# Binding a NifU N-terminal domain, one side chain at a time

A phenylalanine projects from a helix near the target's N terminus, offering an aromatic ring to an approaching binder. Around it lie a proline-containing loop, a methionine from another helix and a stretch of β-strand. The target is a NIF system FeS cluster assembly NifU N-terminal domain-containing protein from Acidobacteriota, and the binder is a 90-residue minibinder.

Target sequence: MYSPQLLDHFQNPRNAGEVLNPDASVQIENPACGDILKLSIRISDDRIAEIRFLAKGCVPAMACASLLTELLLGRTVEDAHKLRREELVLKIGGLPEASVHASHLALDAWIALQKEFKT

Starting binder sequence: KKYLKLKQVGRFLLVYTAISAEDVEGYDSGEEFVMDRVREAVEEFGLDPDNITIKDLKKLKKKLTKFFKEFRGIDDVEDFFDNFIAVMEQ

The predicted pose of the binder on its target:
């Protein structure tokens, strides 16, 4: 049973699309299920000025990616680095065990994206 | 509320199809490409872009499922429409 927060993010994705001429972008795939998440980002004054996602996968995967971008937008890079998967799970209103992979995919994409602009 | 705007339908499809600028010729972004496809379908059926109902979504589903299957072999657009409609009907 999906939470109201999860359903809202699925039906009204935030930051859908891709950043034009991004500072970094990544594509990550969950090899077990084939879910794909693309993230792109623009950083200005050490803050996340724009972040966008595209996702092919299940309802929770799309919703978690949407929430991820909403939580990151406008934060300093340093503060955004502190984001934990547990915060994502809490703010999406919880995840059934069968859907936990969605939070991992979202966080793994964010971790991978950080390597692209922090190096 | 039991209706959507054109942009909401387009953003749902953009996310799911994961179409980017490098996937399309003649467009600056995948978003622009997908939005044009939805707009064309909305106009073809004479729908109100500010008040797209569940009945309207079923018409759009048929056309857009066919298009994306032919465009990139995206076979499961129908399933995503069905999931979206089911969520709206809750």
């Amino acid at each position: 049973m999906y939470s109201p927060q999860l359903l809202d993010h699925f039906q009204n994705p935030r930051n859908a699309g891709e950043v034009l001429n991004p500072d970094a972008s990544v594509q990550i795939e969950n090899p077990a299920c084939g879910d794909i998440l693309k993230l792109s980002i623009r950083i200005s004054d050490d803050r996340i000025a724009e972040i966008r996602f595209l996702a092919k996968g299940c309802v929770p995967a799309m919703a978690c990616a949407s929430l991820l971008t909403e939580l990151l937008l406008g934060r300093t890079v340093e503060d955004a680095h502190k984001l934990r998967r547990e915060e994502l799970v809490l703010k999406i209103g919880g995840l059934p065990e069968a859907s936990v992979h969605a939070s991992h995919l979202a966080l793994d994409a964010w971790i991978a994206l950080q390597k692209e602009f922090k190096t | 509320k039991k209706y959507l705007k054109l942009k909401q339908v387009g953003r749902f499809l953009l996310v799911y199809t994961a179409i980017s600028a490098e996937d399309v010729e003649g467009y600056d972004s995948g978003e622009e490409f997908v939005m044009d496809r939805v707009r064309e379908a909305v106009e073809e059926f004479g729908l109100d872009p500010d008040n797209i109902t569940i009945k309207d979504l079923k018409k759009l589903k048929k056309k857009l499922t066919k298009f994306f299957k032919e465009f990139r072999g995206i076979d499961d657009v129908e399933d995503f429409f069905d999931n979206f409609i089911a969520v709206m009907e809750q």

Every structure here, and every verdict on whether a swap helps, harms or preserves binding, is computed rather than measured.

At the start, binder helix 1 runs along the target's loop and strand, while helix 4 lies against target L7, Q11, M62 and that phenylalanine, F10. Each candidate makes one swap in the parent sequence, the best design so far, and is compared with it. Only improvements are carried forward.

## The surface around target F10

The first candidate carries F80→S in helix 4, and its predicted affinity is about the same. Binder F80 rests against target F10 and M62, whereas serine finds no lasting partner. Elsewhere, binder M88 takes over from F84 in touching target Q11, and binder R11 loses target A16. The ring at position 80 appears dispensable despite its contacts, but the parent sequence keeps it.

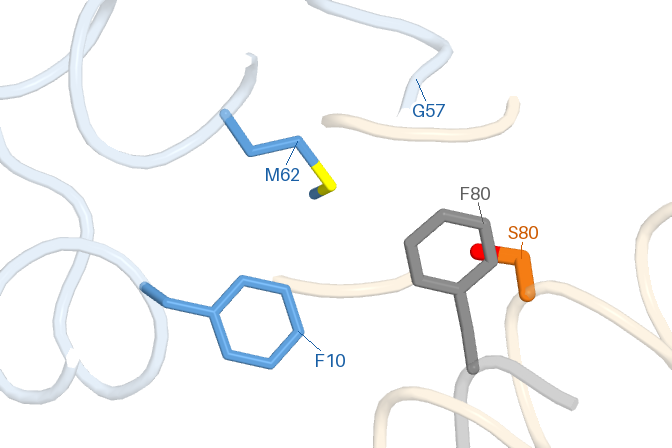
F80→S near target F10 and M62, with the old side chain gray, the new one orange and target residues blue. Throughout, dashed lines are the polar contacts of just the one model drawn; the discussion ignores those that don't recur across predictions.

## The strand surface

With A18→M, in the loop after helix 1, the modelled interface improves. Alanine contributes a backbone hydrogen bond to target K38. Methionine gives this up and lies across target I36, L54, A55 and K56, while binder F12 slips off target F10. The longer side chain probably helps by covering nonpolar strand surface beyond alanine's reach. M18 enters the parent sequence.

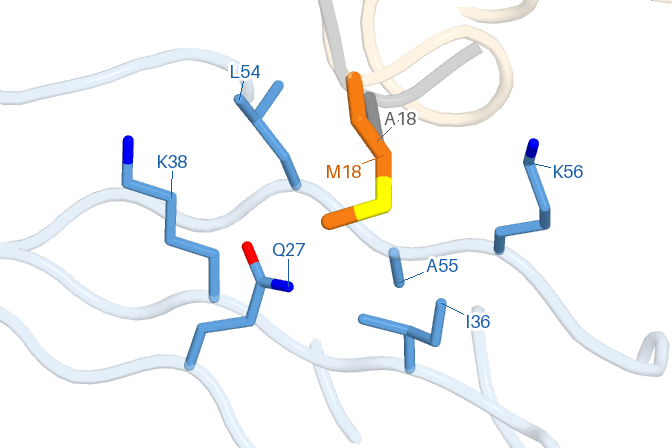
A18→M beside target I36, K38, L54, A55 and K56.

V15→L, in helix 1, is predicted to bind far more weakly. Valine nestles among target P13, A16, F53, A55 and M62, and its backbone hydrogen-bonds to that of A55. The leucine candidate cannot be placed reliably on the target. A likely reading is that this pocket is too snug for an extra carbon and different branching.

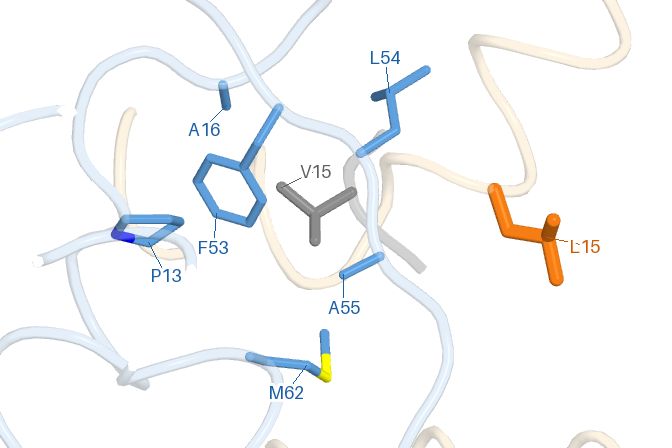
V15→L overlaid on the parent's pose, among target P13, A16, F53, A55 and M62.

## The rim, at target Q11 and G17

Near the end of helix 4, M88→S makes predicted affinity much lower. Methionine only grazes target Q11, yet with serine no dependable binding arrangement emerges. So faint a contact does not explain so large a loss.

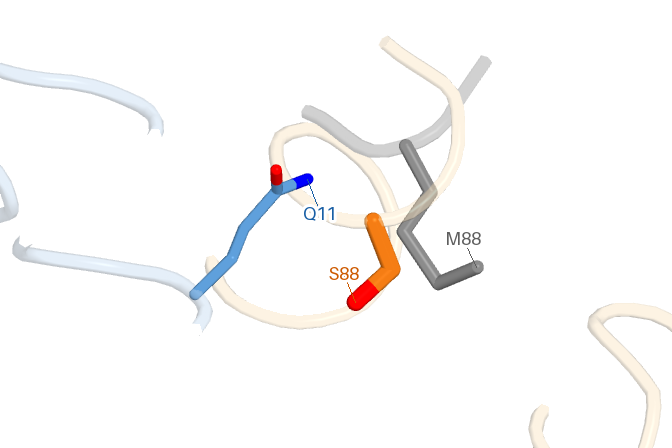
M88→S superimposed on the parent's pose, next to target Q11.

The candidate with L14→Y in helix 1 is predicted to bind better. Tyrosine meets the same target residues as leucine, G17 and L54. The differences lie nearby: binder F12 gains target F10 and M62, and binder V15 exchanges target P13 for L54. The broad ring may seat the helix more favorably. Y14 is carried forward.

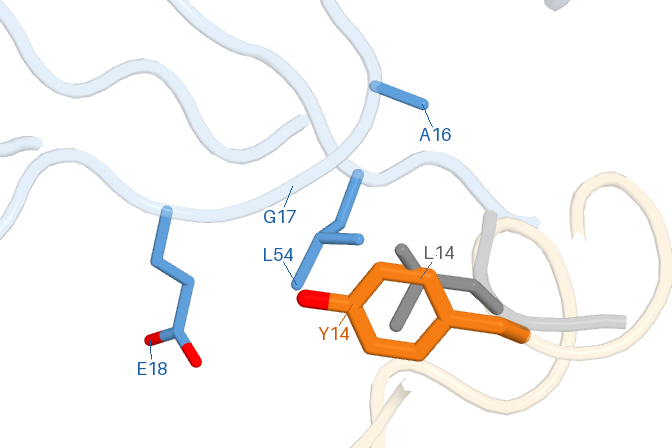
L14→Y alongside target A16, G17, E18 and L54.

## The target's first helix and adjoining loop

F12→M, also in helix 1, is predicted to bind far more tightly. Phenylalanine touches target F10, P13 and M62, while methionine settles against F10, Q11 and P13. Binder V15 regains target P13, although binder F84 and V87 let go of target Q11. A flexible nonpolar chain plausibly follows this corner better than a rigid ring. The parent sequence adopts M12.

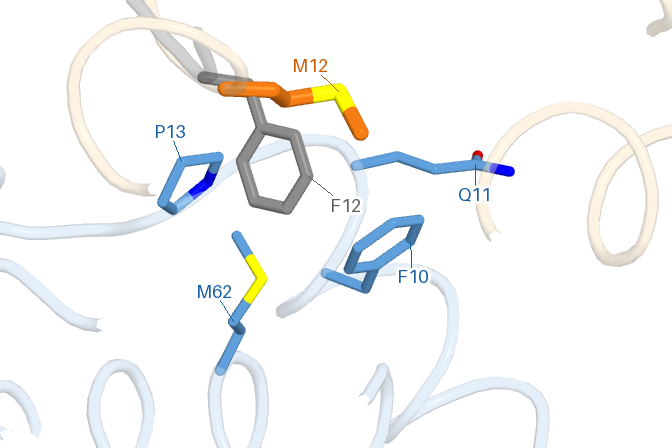
F12→M with target F10, Q11, P13 and M62.

When helix 4 receives M88→N, the modelled interface deteriorates. Asparagine forms a hydrogen bond to target Q11, which methionine merely brushes, so an added hydrogen bond is no guarantee of a gain. Both serine and asparagine are more polar and less helix-favoring than methionine, which suggests that M88 may support the binder's own structure.

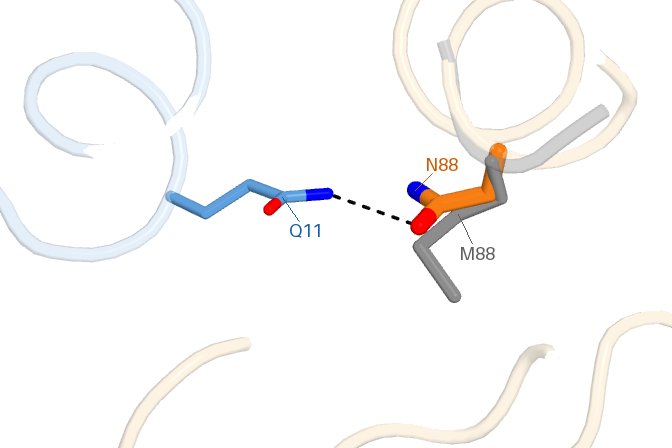
M88→N beside target Q11.

Predicted affinity falls steeply with M12→D. Methionine's contacts with target F10, Q11 and P13 give way to a complex with no trustworthy placement. Aspartate is short and charged, and stripping away its water beside an aromatic ring and a proline is probably costly.

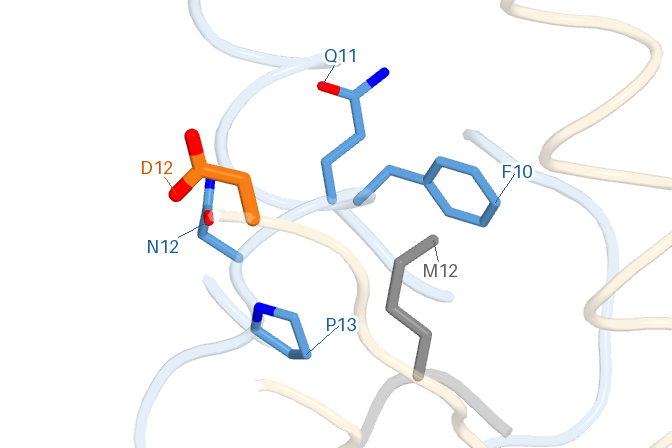
M12→D laid over the parent's pose, near target F10, Q11, N12 and P13.

## Around target K56 and F10

I74→R, in a binder loop, leaves predicted binding essentially unchanged. Isoleucine and arginine alike only skim target K56. Even a positive charge near that lysine brings no evident penalty, perhaps because it can stay in water.

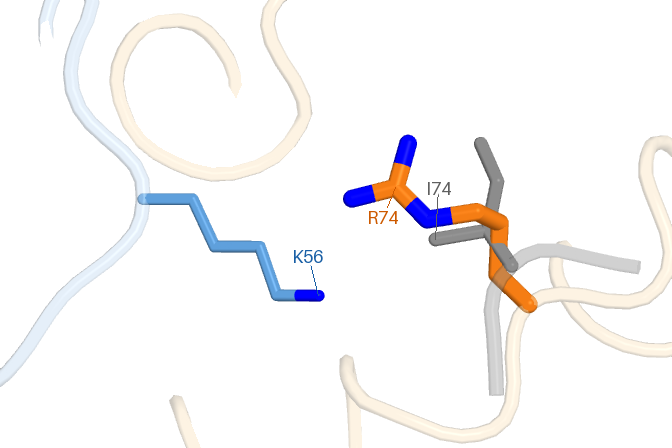
I74→R near target K56.

The helix 4 candidate F84→D is predicted to bind much worse. In the parent sequence, binder F84 leans on target F10; with aspartate, the binder's position becomes uncertain. As at position 12, a carboxylate seems a poor neighbor for the target's ring.

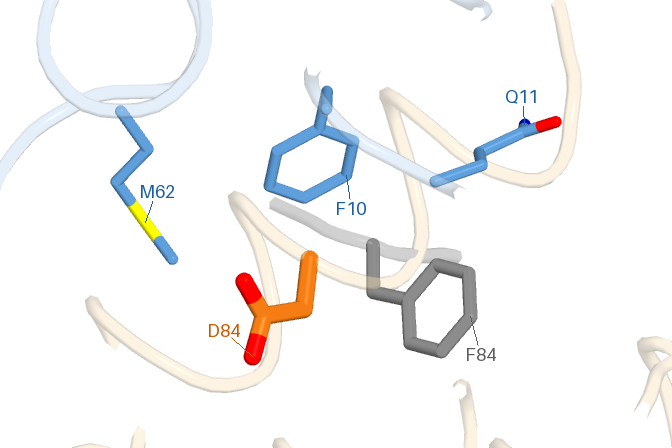
F84→D placed on the parent's pose, with target F10, Q11 and M62.

At the same position, F84→L gives higher predicted affinity. Leucine touches target F10 just as phenylalanine does, so the contacts alone do not account for the gain. Taken with the aspartate result, it suggests that the position needs nonpolar character and that leucine fits the space or the helix better. L84 is retained.

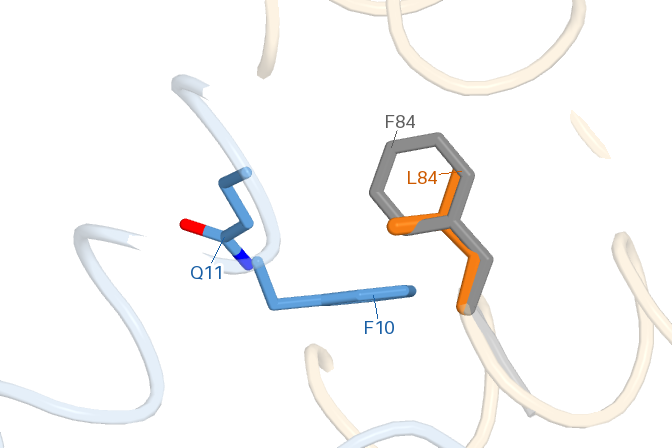
F84→L next to target F10 and Q11.

## The stretch from target K56 to M62

In helix 1, Y16→W is predicted to bind about as well as the parent sequence. Tyrosine lies against target K56 and M62, and tryptophan extends that footprint to G57 and C58. Here, covering more surface brings no clear benefit.

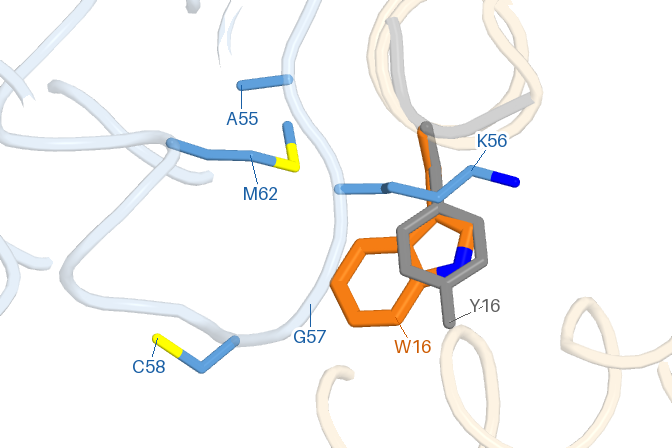
Y16→W beside target K56, G57, C58 and M62.

With Y16→T, predicted affinity holds steady. Threonine keeps target M62 but loses K56. Binder D76 also loses its salt bridge to target K56, and binder V15 parts from target A16. Since larger and smaller residues both fare like tyrosine, position 16 seems tolerant, and the salt bridge looks nonessential. Y16 stays.

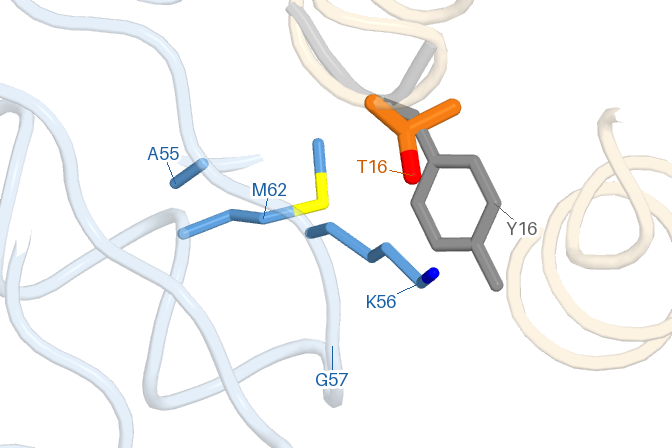
Y16→T near target K56 and M62.

The modelled interface is neither better nor worse for N83→M in helix 4. Asparagine touches target V59, and methionine also reaches F10 and C58. Meanwhile binder V87 loses target Y2, so gains and losses may cancel.

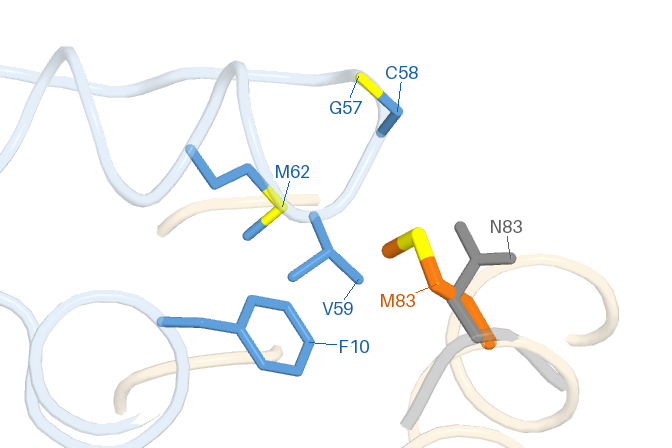
N83→M among target F10, C58, V59 and M62.

## Binder helix 3 and the strand-facing loop

K63→E reverses a charge in helix 3, with little effect on predicted affinity. Neither residue makes a persistent contact with the target, which probably explains the indifference.

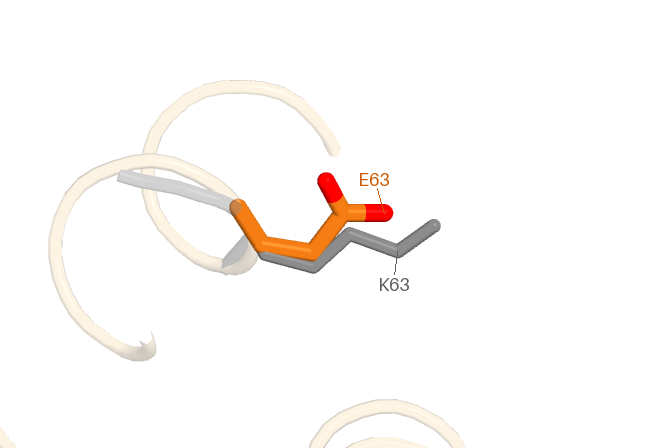
K63→E, with no target residue close enough to be drawn.

The M18→L candidate is predicted to bind about as tightly as its parent. Leucine covers the same target residues as methionine, I36, L54, A55 and K56, and binder Y16 picks up target G57. Either sizeable nonpolar side chain appears to serve this patch. M18 remains.

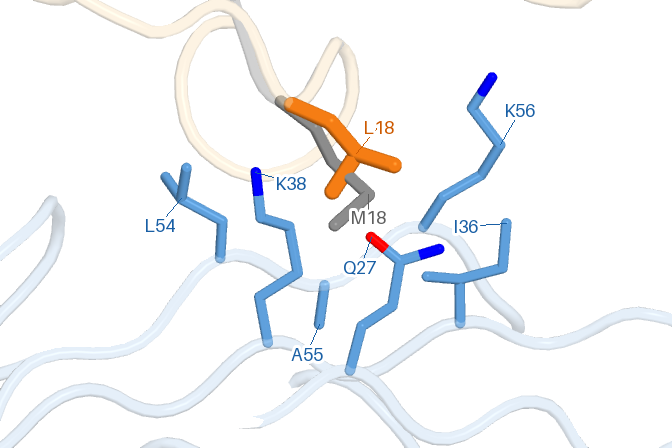
M18→L against target I36, L54, A55 and K56.

## The whole interface

The best design combines A18→M, L14→Y, F12→M and F84→L, and is predicted to bind far better than the starting sequence.

Final binder sequence: KKYLKLKQVGRMLYVYTMISAEDVEGYDSGEEFVMDRVREAVEEFGLDPDNITIKDLKKLKKKLTKFFKEFRGIDDVEDFFDNLIAVMEQ

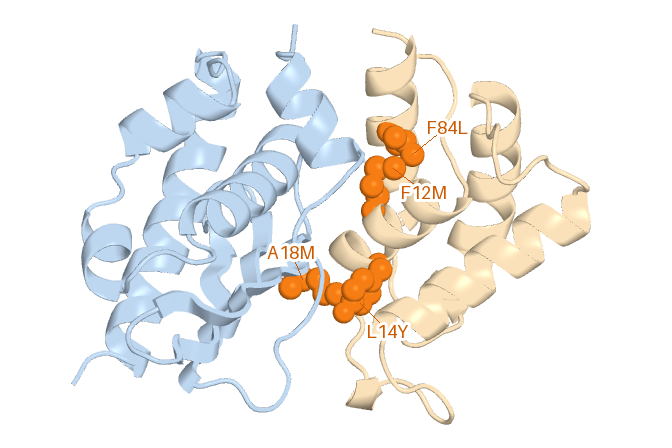
The final complex, with the target pale blue, the binder pale orange and side chains that differ from the start as orange spheres.

The predictions favor a largely nonpolar interface built on binder positions 12, 14, 15, 18 and 84. Beside target F10, they prefer methionine at 12 and leucine at 84 to phenylalanine. Along the strand surface, they favor tyrosine at 14, methionine or leucine at 18, and a compact valine at 15, whose backbone pairs with target A55. Methionine is also preferred at 88, though its contacts do not show why.

Binder positions 16, 63, 74, 80 and 83 accept the swaps tried without a predicted gain. The choices to avoid are aspartate at 12 or 84, the extra bulk of leucine at 15, and small polar residues at 88.